The target, an HPt domain-containing protein from Streptomyces: MHDPTPYAIHLADSIAIQLGQLSELLAQASPQQAAQILGQVLDLDDGILGRITGLMSTGSRFAKTHSERGILPPAVWLAVGRAANELDAVGRDLDEHVGTLRALAEAPVSTRSASPAPVASALVVRRRR

The starting design, a 63-residue minibinder: GGLNMFFFTEEDVEDIKKFYLSYFGENPDELFEELEEIEDPDENLKAFNEVLYAIIKRKKELQ

Structure prediction before any mutation:
């Protein structure tokens, strides 16, 4: 019997570490580089956000199946499914800004007449629950 | 109309209604009919997710 579970857990841990590394790269990036990184992260189909959404969808199907078998409480299914719905909604909301990021990412870096305005903004993350 | 539930099937919704009835002791039909009247898909999904959250929270309160 081949058990892929230890590999899958290691993979999840490695992804988490790499996300931290990406956050550090983003914090040090130029405006054009940061826009390129964010654009990739936010891609609905192939980006990190879209992939996490798909992972939650798969997890929801698993949780539903095992809830029907009495193995998991239904709350796990509902919570994971709700998370997938919320991530998709956030992704669609952010997608309207991807064109702006792409334009900045593709802007000439040695422009003499145009510079992205420095934007100091703090996003306030609020827990809903 | 119809509910925009993206990651939940119609069969899932019928199961969710059963949990709502069990946890709250209230008939869910009027609530879900109101959700179906929401034309904006984003608002519909958000309202549906609030119902899911309410069921999750209610189970915690019953423990």

The site is largely helical. Target P74, W77 and L78 form a nonpolar patch, with K64, R82 and N85 offering charged or polar groups nearby. The binder meets it with an N-terminal loop and helices 1 and 3. All structures and binding changes here are computed, not measured, and reflect a model's assessment of each interface. Each candidate mutates the working design, the best binder so far, and is compared with it.

## Candidate 1: I16F+N49T

In what direction, if any, would I16F+N49T move binding?

Prediction: Downward. Binder I16, on helix 1, rests against target W77 and L78, while N49, on helix 3, hydrogen-bonds to target R82 and N85. Phenylalanine may crowd its neighbours and threonine may fall short, but the candidate has no reliable pose to check.

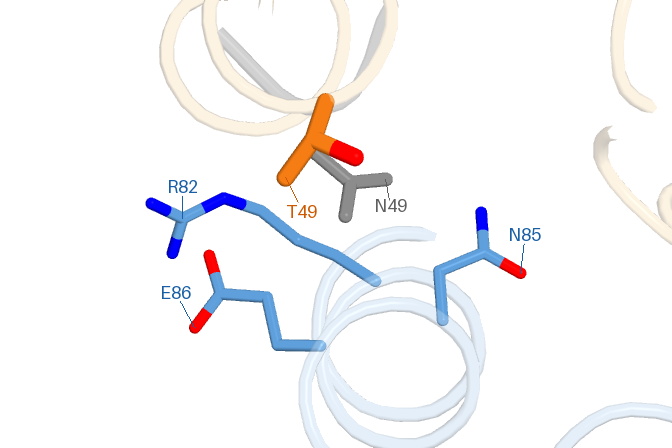
N49T overlaid on the earlier pose, with the old side chain gray, the new one orange, and target R82, N85 and E86 blue. In every panel, a dashed line is a polar contact in that particular model; the text goes by what most predictions agree on, which may be fewer bonds.

## Candidate 2: F7S+L52D

Can you say whether F7S+L52D hurts or helps binding?

Prediction: It hurts. The binder's loop residue F7 lies across target T53, S57, A84 and N85, and binder L52 leans on target R82. The new placement is uncertain, but two smaller, polar side chains probably sacrifice nonpolar packing.

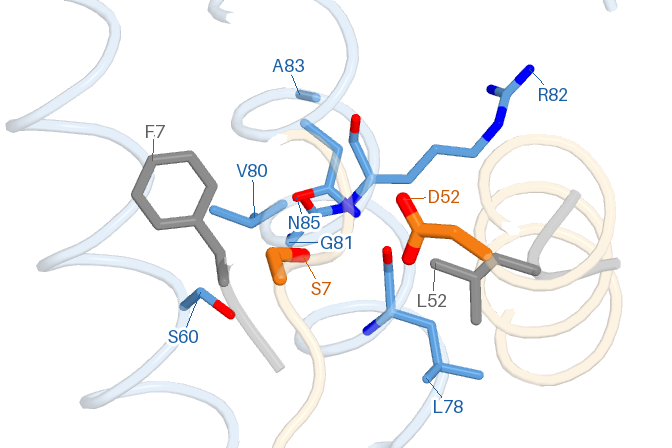
F7S+L52D overlaid on the earlier pose, near target S60, L78, R82 and N85.

## Candidate 3: L52R+Y53V

Does L52R+Y53V impair binding?

Prediction: Yes, binding is impaired. Both original residues press against target R82. Arginine could repel it and valine would cover less of it, though the model settles on no clear arrangement.

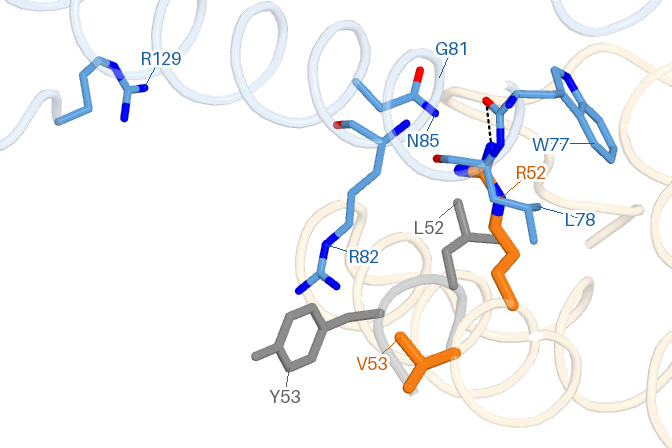
L52R+Y53V with target W77, L78, R82 and N85.

## Candidate 4: F19L

Hypothetically, would F19L make binding worse or better?

Prediction: Better, and F19L enters the working design. On helix 1, F19 touches target P74 and W77, whereas leucine touches only P74. Binder F6 also leaves target D88. A smaller nonpolar group may fit more comfortably, but lost contacts alone do not explain the gain.

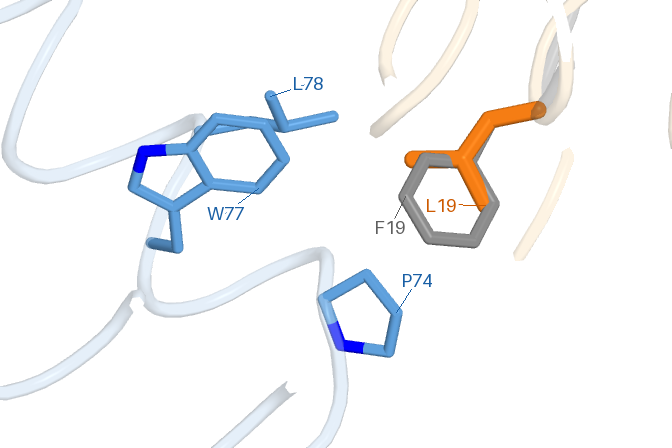
F19L with target P74, W77 and L78.

## Candidate 5: L52W+I55L

Which way, if either, would L52W+I55L shift binding?

Prediction: Sharply downward. Binder L52 and I55 sit against target R82 and L78, respectively. Tryptophan may be too bulky, and leucine branches differently from isoleucine. With both changed and no dependable pose, neither can be singled out.

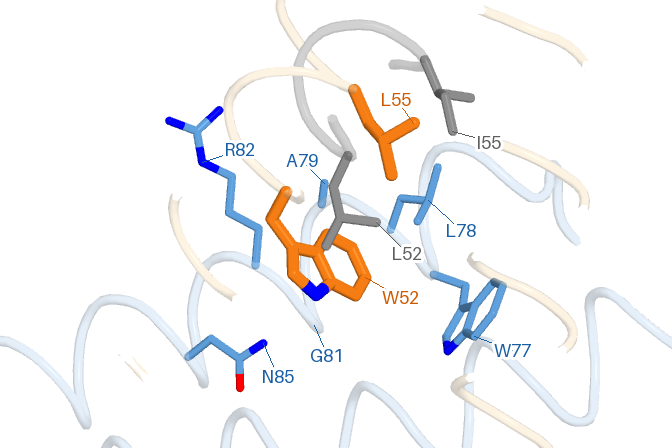
L52W+I55L with target W77, L78, A79 and R82.

## Candidate 6: D12L+N49Y

Does D12L+N49Y hurt binding or help it?

Prediction: It hurts badly. Binder D12 forms a salt bridge with target K64 and touches W77. Leucine cannot pair charges, and tyrosine replaces the compact amide that bonds to target N85. Either loss could matter, and the resulting geometry is unclear.

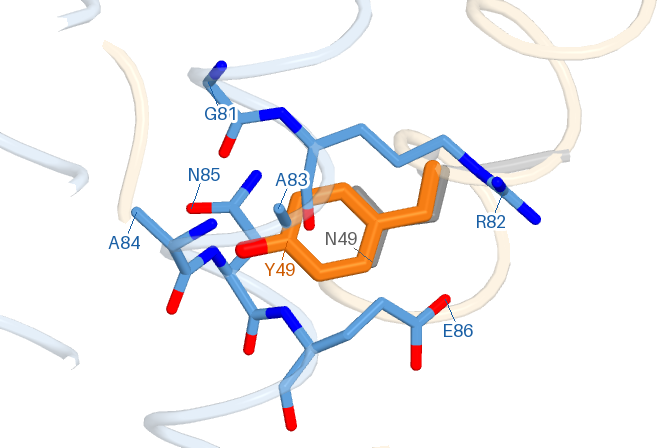
N49Y overlaid on the earlier pose, near target R82, N85 and E86.

## Candidate 7: S22E+Y53R

Is binding impaired by S22E+Y53R?

Prediction: No, it stays about the same, and the pair is not kept. Binder position 22, on helix 1, has no consistent target partner before or after. Binder R53 lies against target R82 as tyrosine does, despite their like charges, which suggests a tolerant position.

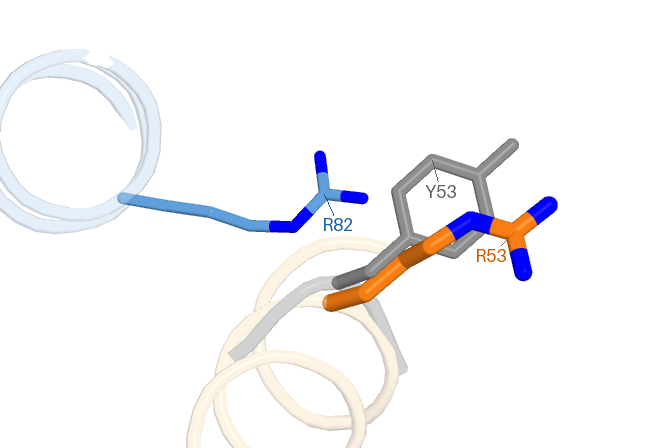
Y53R beside target R82.

## Candidate 8: F7K+I16F

Would F7K+I16F leave binding worse or better?

Prediction: Far worse. Binder F7 now spans target T53, S57, A84, N85 and D88, and a flexible, charged lysine probably replaces its flat ring poorly. I16F again adds bulk beside target W77 and L78. No trustworthy pose emerges, and the two effects cannot be separated.

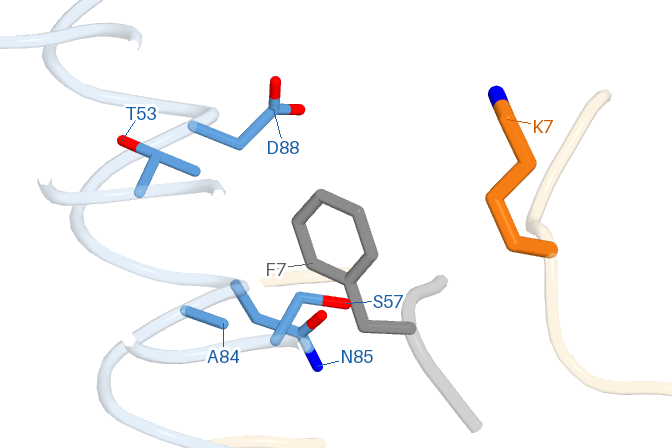
F7K overlaid on the earlier pose, near target T53, S57, A84, N85 and D88.

## Candidate 9: F6N+D42Y

In what direction, if any, would F6N+D42Y move binding?

Prediction: It stays roughly put, so the working design stands. Binder position 6 trades packing against target N85 for a hydrogen bond to it. On helix 3, D42 pairs with target R92 but sits near the like-charged D93, while tyrosine touches target A89 instead. These exchanges may cancel, or simply matter little.

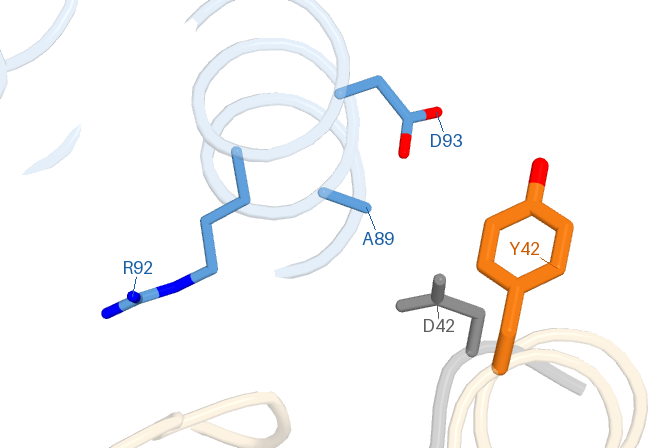
D42Y with target A89, R92 and D93.

## Candidate 10: N49W

Would you say N49W hurts or helps binding?

Prediction: It hurts greatly. Binder N49 nestles against target R82, with a backbone hydrogen bond there and another hydrogen bond to target N85. A large indole probably cannot reproduce that polar fit, and the binder is no longer placed with confidence.

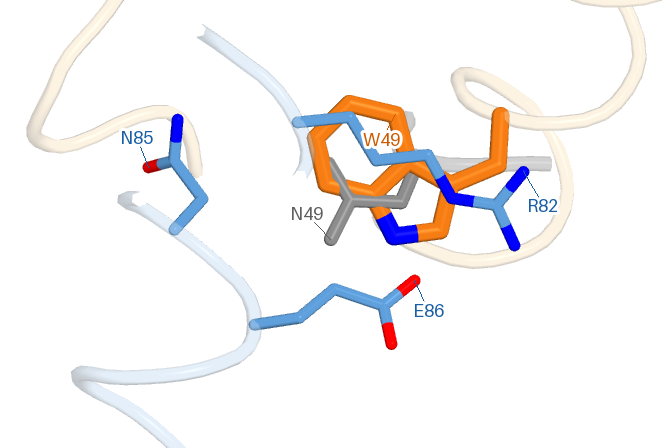
N49W with target R82, N85 and E86.

## Candidate 11: N49A

Does N49A impair binding?

Prediction: Yes, severely. The pose is again unresolved, but alanine is small, so crowding cannot explain every loss at binder position 49. The likelier common cause is removal of the amide that reaches target N85.

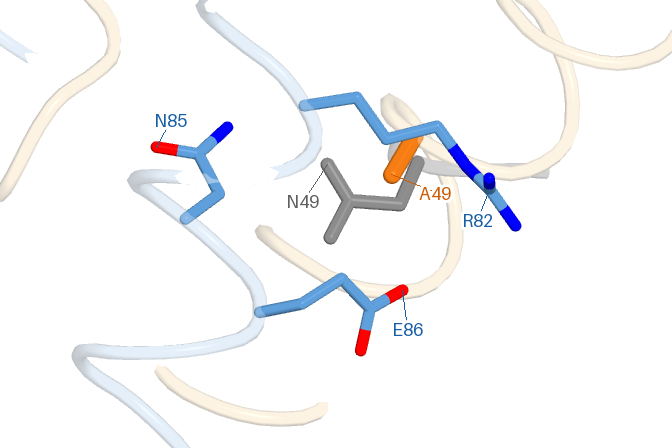
N49A overlaid on the earlier pose, near target R82, N85 and E86.

## Candidate 12: L52V+K59E

Hypothetically, would L52V+K59E make binding worse or better?

Prediction: Far better, and both join F19L in the working design. Binder V52 keeps leucine's contact with target R82 and adds L78. Farther along helix 3, K59 has no lasting partner, but glutamate touches target A75 and hydrogen-bonds to its backbone. A75 lies near the start of a helix, where exposed backbone NH groups generally welcome a carboxylate. Binder F8 also gains packing with target R82, and binder D12 with target K64. Either mutation may contribute.

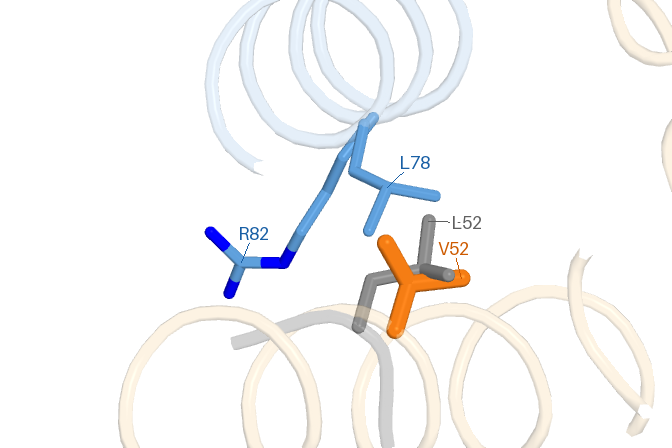
L52V with target L78 and R82.

## Candidate 13: D15N

Which way, if either, would D15N move binding?

Prediction: Downward. On helix 1, D15 forms a salt bridge with target K64, close to the like-charged E68. Asparagine touches target W77 instead. Binder E11 picks up a bridge to K64, but binder F8 and I16 lose some packing. The charge at 15 seems worth its repulsion.

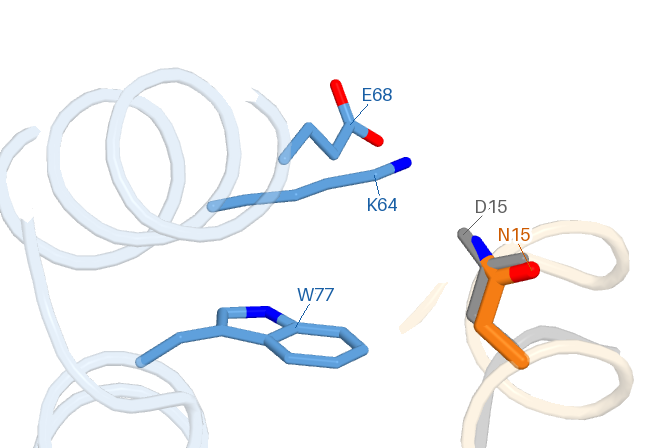
D15N with target K64, E68 and W77.

## Candidate 14: F7T+E59V

Can you say whether F7T+E59V hurts or helps binding?

Prediction: It hurts. Binder T7 keeps the backbone bond to target N85, hydrogen-bonds to S57 and touches G81 and A84, while binder F6 takes over part of the old ring's surface. V59 loses target A75, as does binder I56. The rearranged loop apparently cannot offset the combined losses.

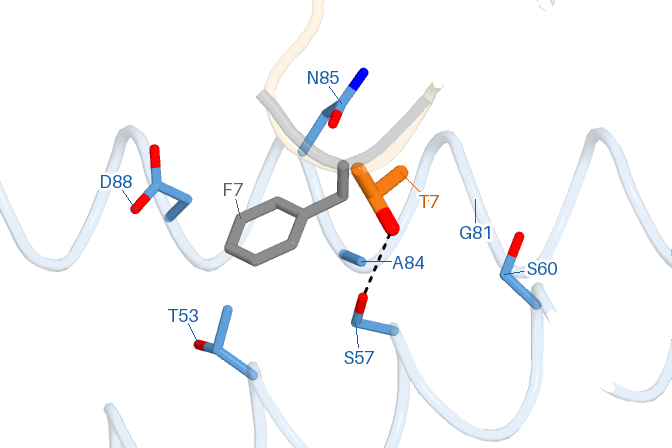
F7T with target T53, S57, G81, A84 and N85.

## Candidate 15: E59R

Is binding impaired by E59R?

Prediction: Yes, heavily. Arginine loses both the hydrogen bond and the packing at target A75. Binder I56 also leaves A75, and binder D12 stops packing against target K64. This single mutation supports a role for the carboxylate, since lysine, valine and arginine all lack a side-chain acceptor for a backbone NH.

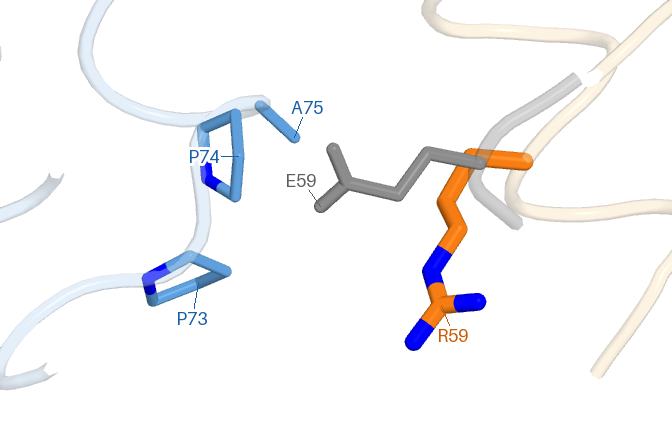
E59R with target P73, P74 and A75.

## Candidate 16: F6G+Y53D

Would F6G+Y53D make binding worse or better?

Prediction: Neither, to any clear degree, and the pair is not kept. Binder D53 adds a salt bridge to the existing packing with target R82, but R82 loses its backbone bond with binder N49 and its contact with binder V52. Binder G6 gives up phenylalanine's contact with target R92 and only grazes N85. Gains and losses may balance.

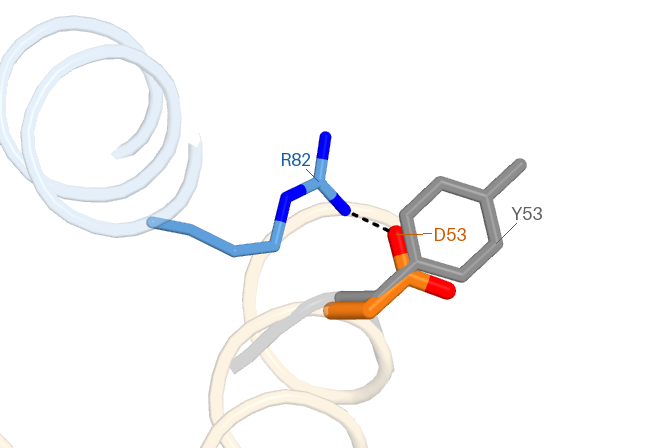
Y53D beside target R82.

## Candidate 17: F6G+D42E

In what direction, if any, would F6G+D42E move binding?

Prediction: Upward, and both are kept. Binder G6 again leaves target R92 and just brushes N85. Binder E42 loses aspartate's salt bridge to target R92 and sits near the like-charged D93, while binder F8 leaves target N85. These contacts do not explain the gain, and neither mutation is tested alone.

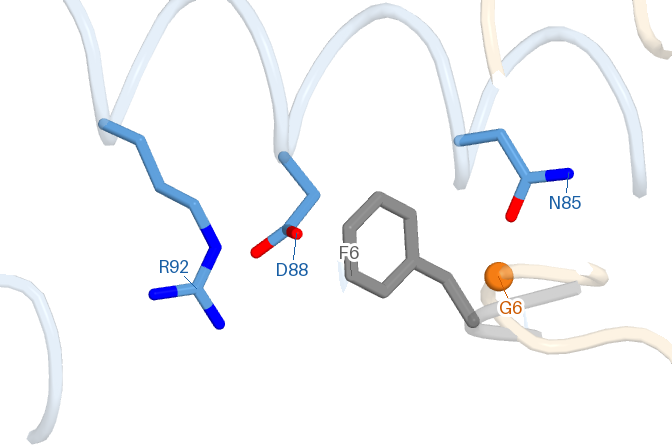
F6G with target N85, D88 and R92.

## What the target wants

The best design overall carries F6G+F19L+D42E+L52V+K59E and is predicted to bind far better than the start, with a confidently modelled interface.

Its sequence: GGLNMGFFTEEDVEDIKKLYLSYFGENPDELFEELEEIEDPEENLKAFNEVVYAIIKREKELQ

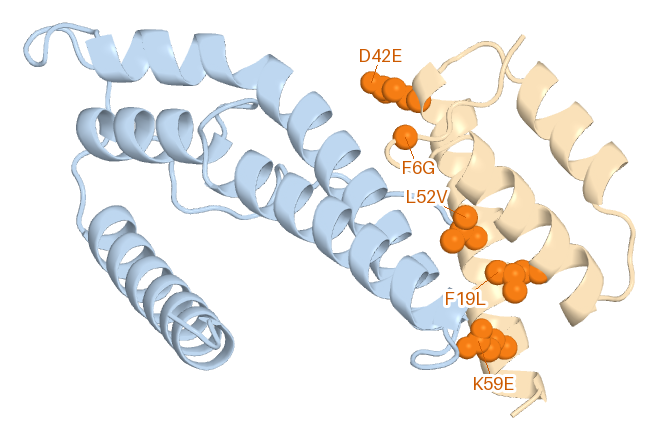
The final complex, with the target pale blue, the binder pale orange and side chains that differ from the start as orange spheres.

On helix 3, the predictions favor asparagine at binder position 49, meeting target R82 and N85, and glutamate at 59, meeting the backbone of target A75. On helix 1, they favor aspartate at 15, facing target K64, and leucine over phenylalanine at 19, beside target P74. Single mutations support all four.

Paired mutations suggest, less firmly, keeping an aromatic ring at binder position 7, an acid at 12 for target K64, and branched nonpolar residues at 16, 52 and 55 around target L78. Binder positions 6, 22, 42 and 53 appear more forgiving.

The predictions discourage replacing the amide at binder position 49, neutralizing 15, putting a positive charge at 59, or placing a charged or bulky side chain at 52.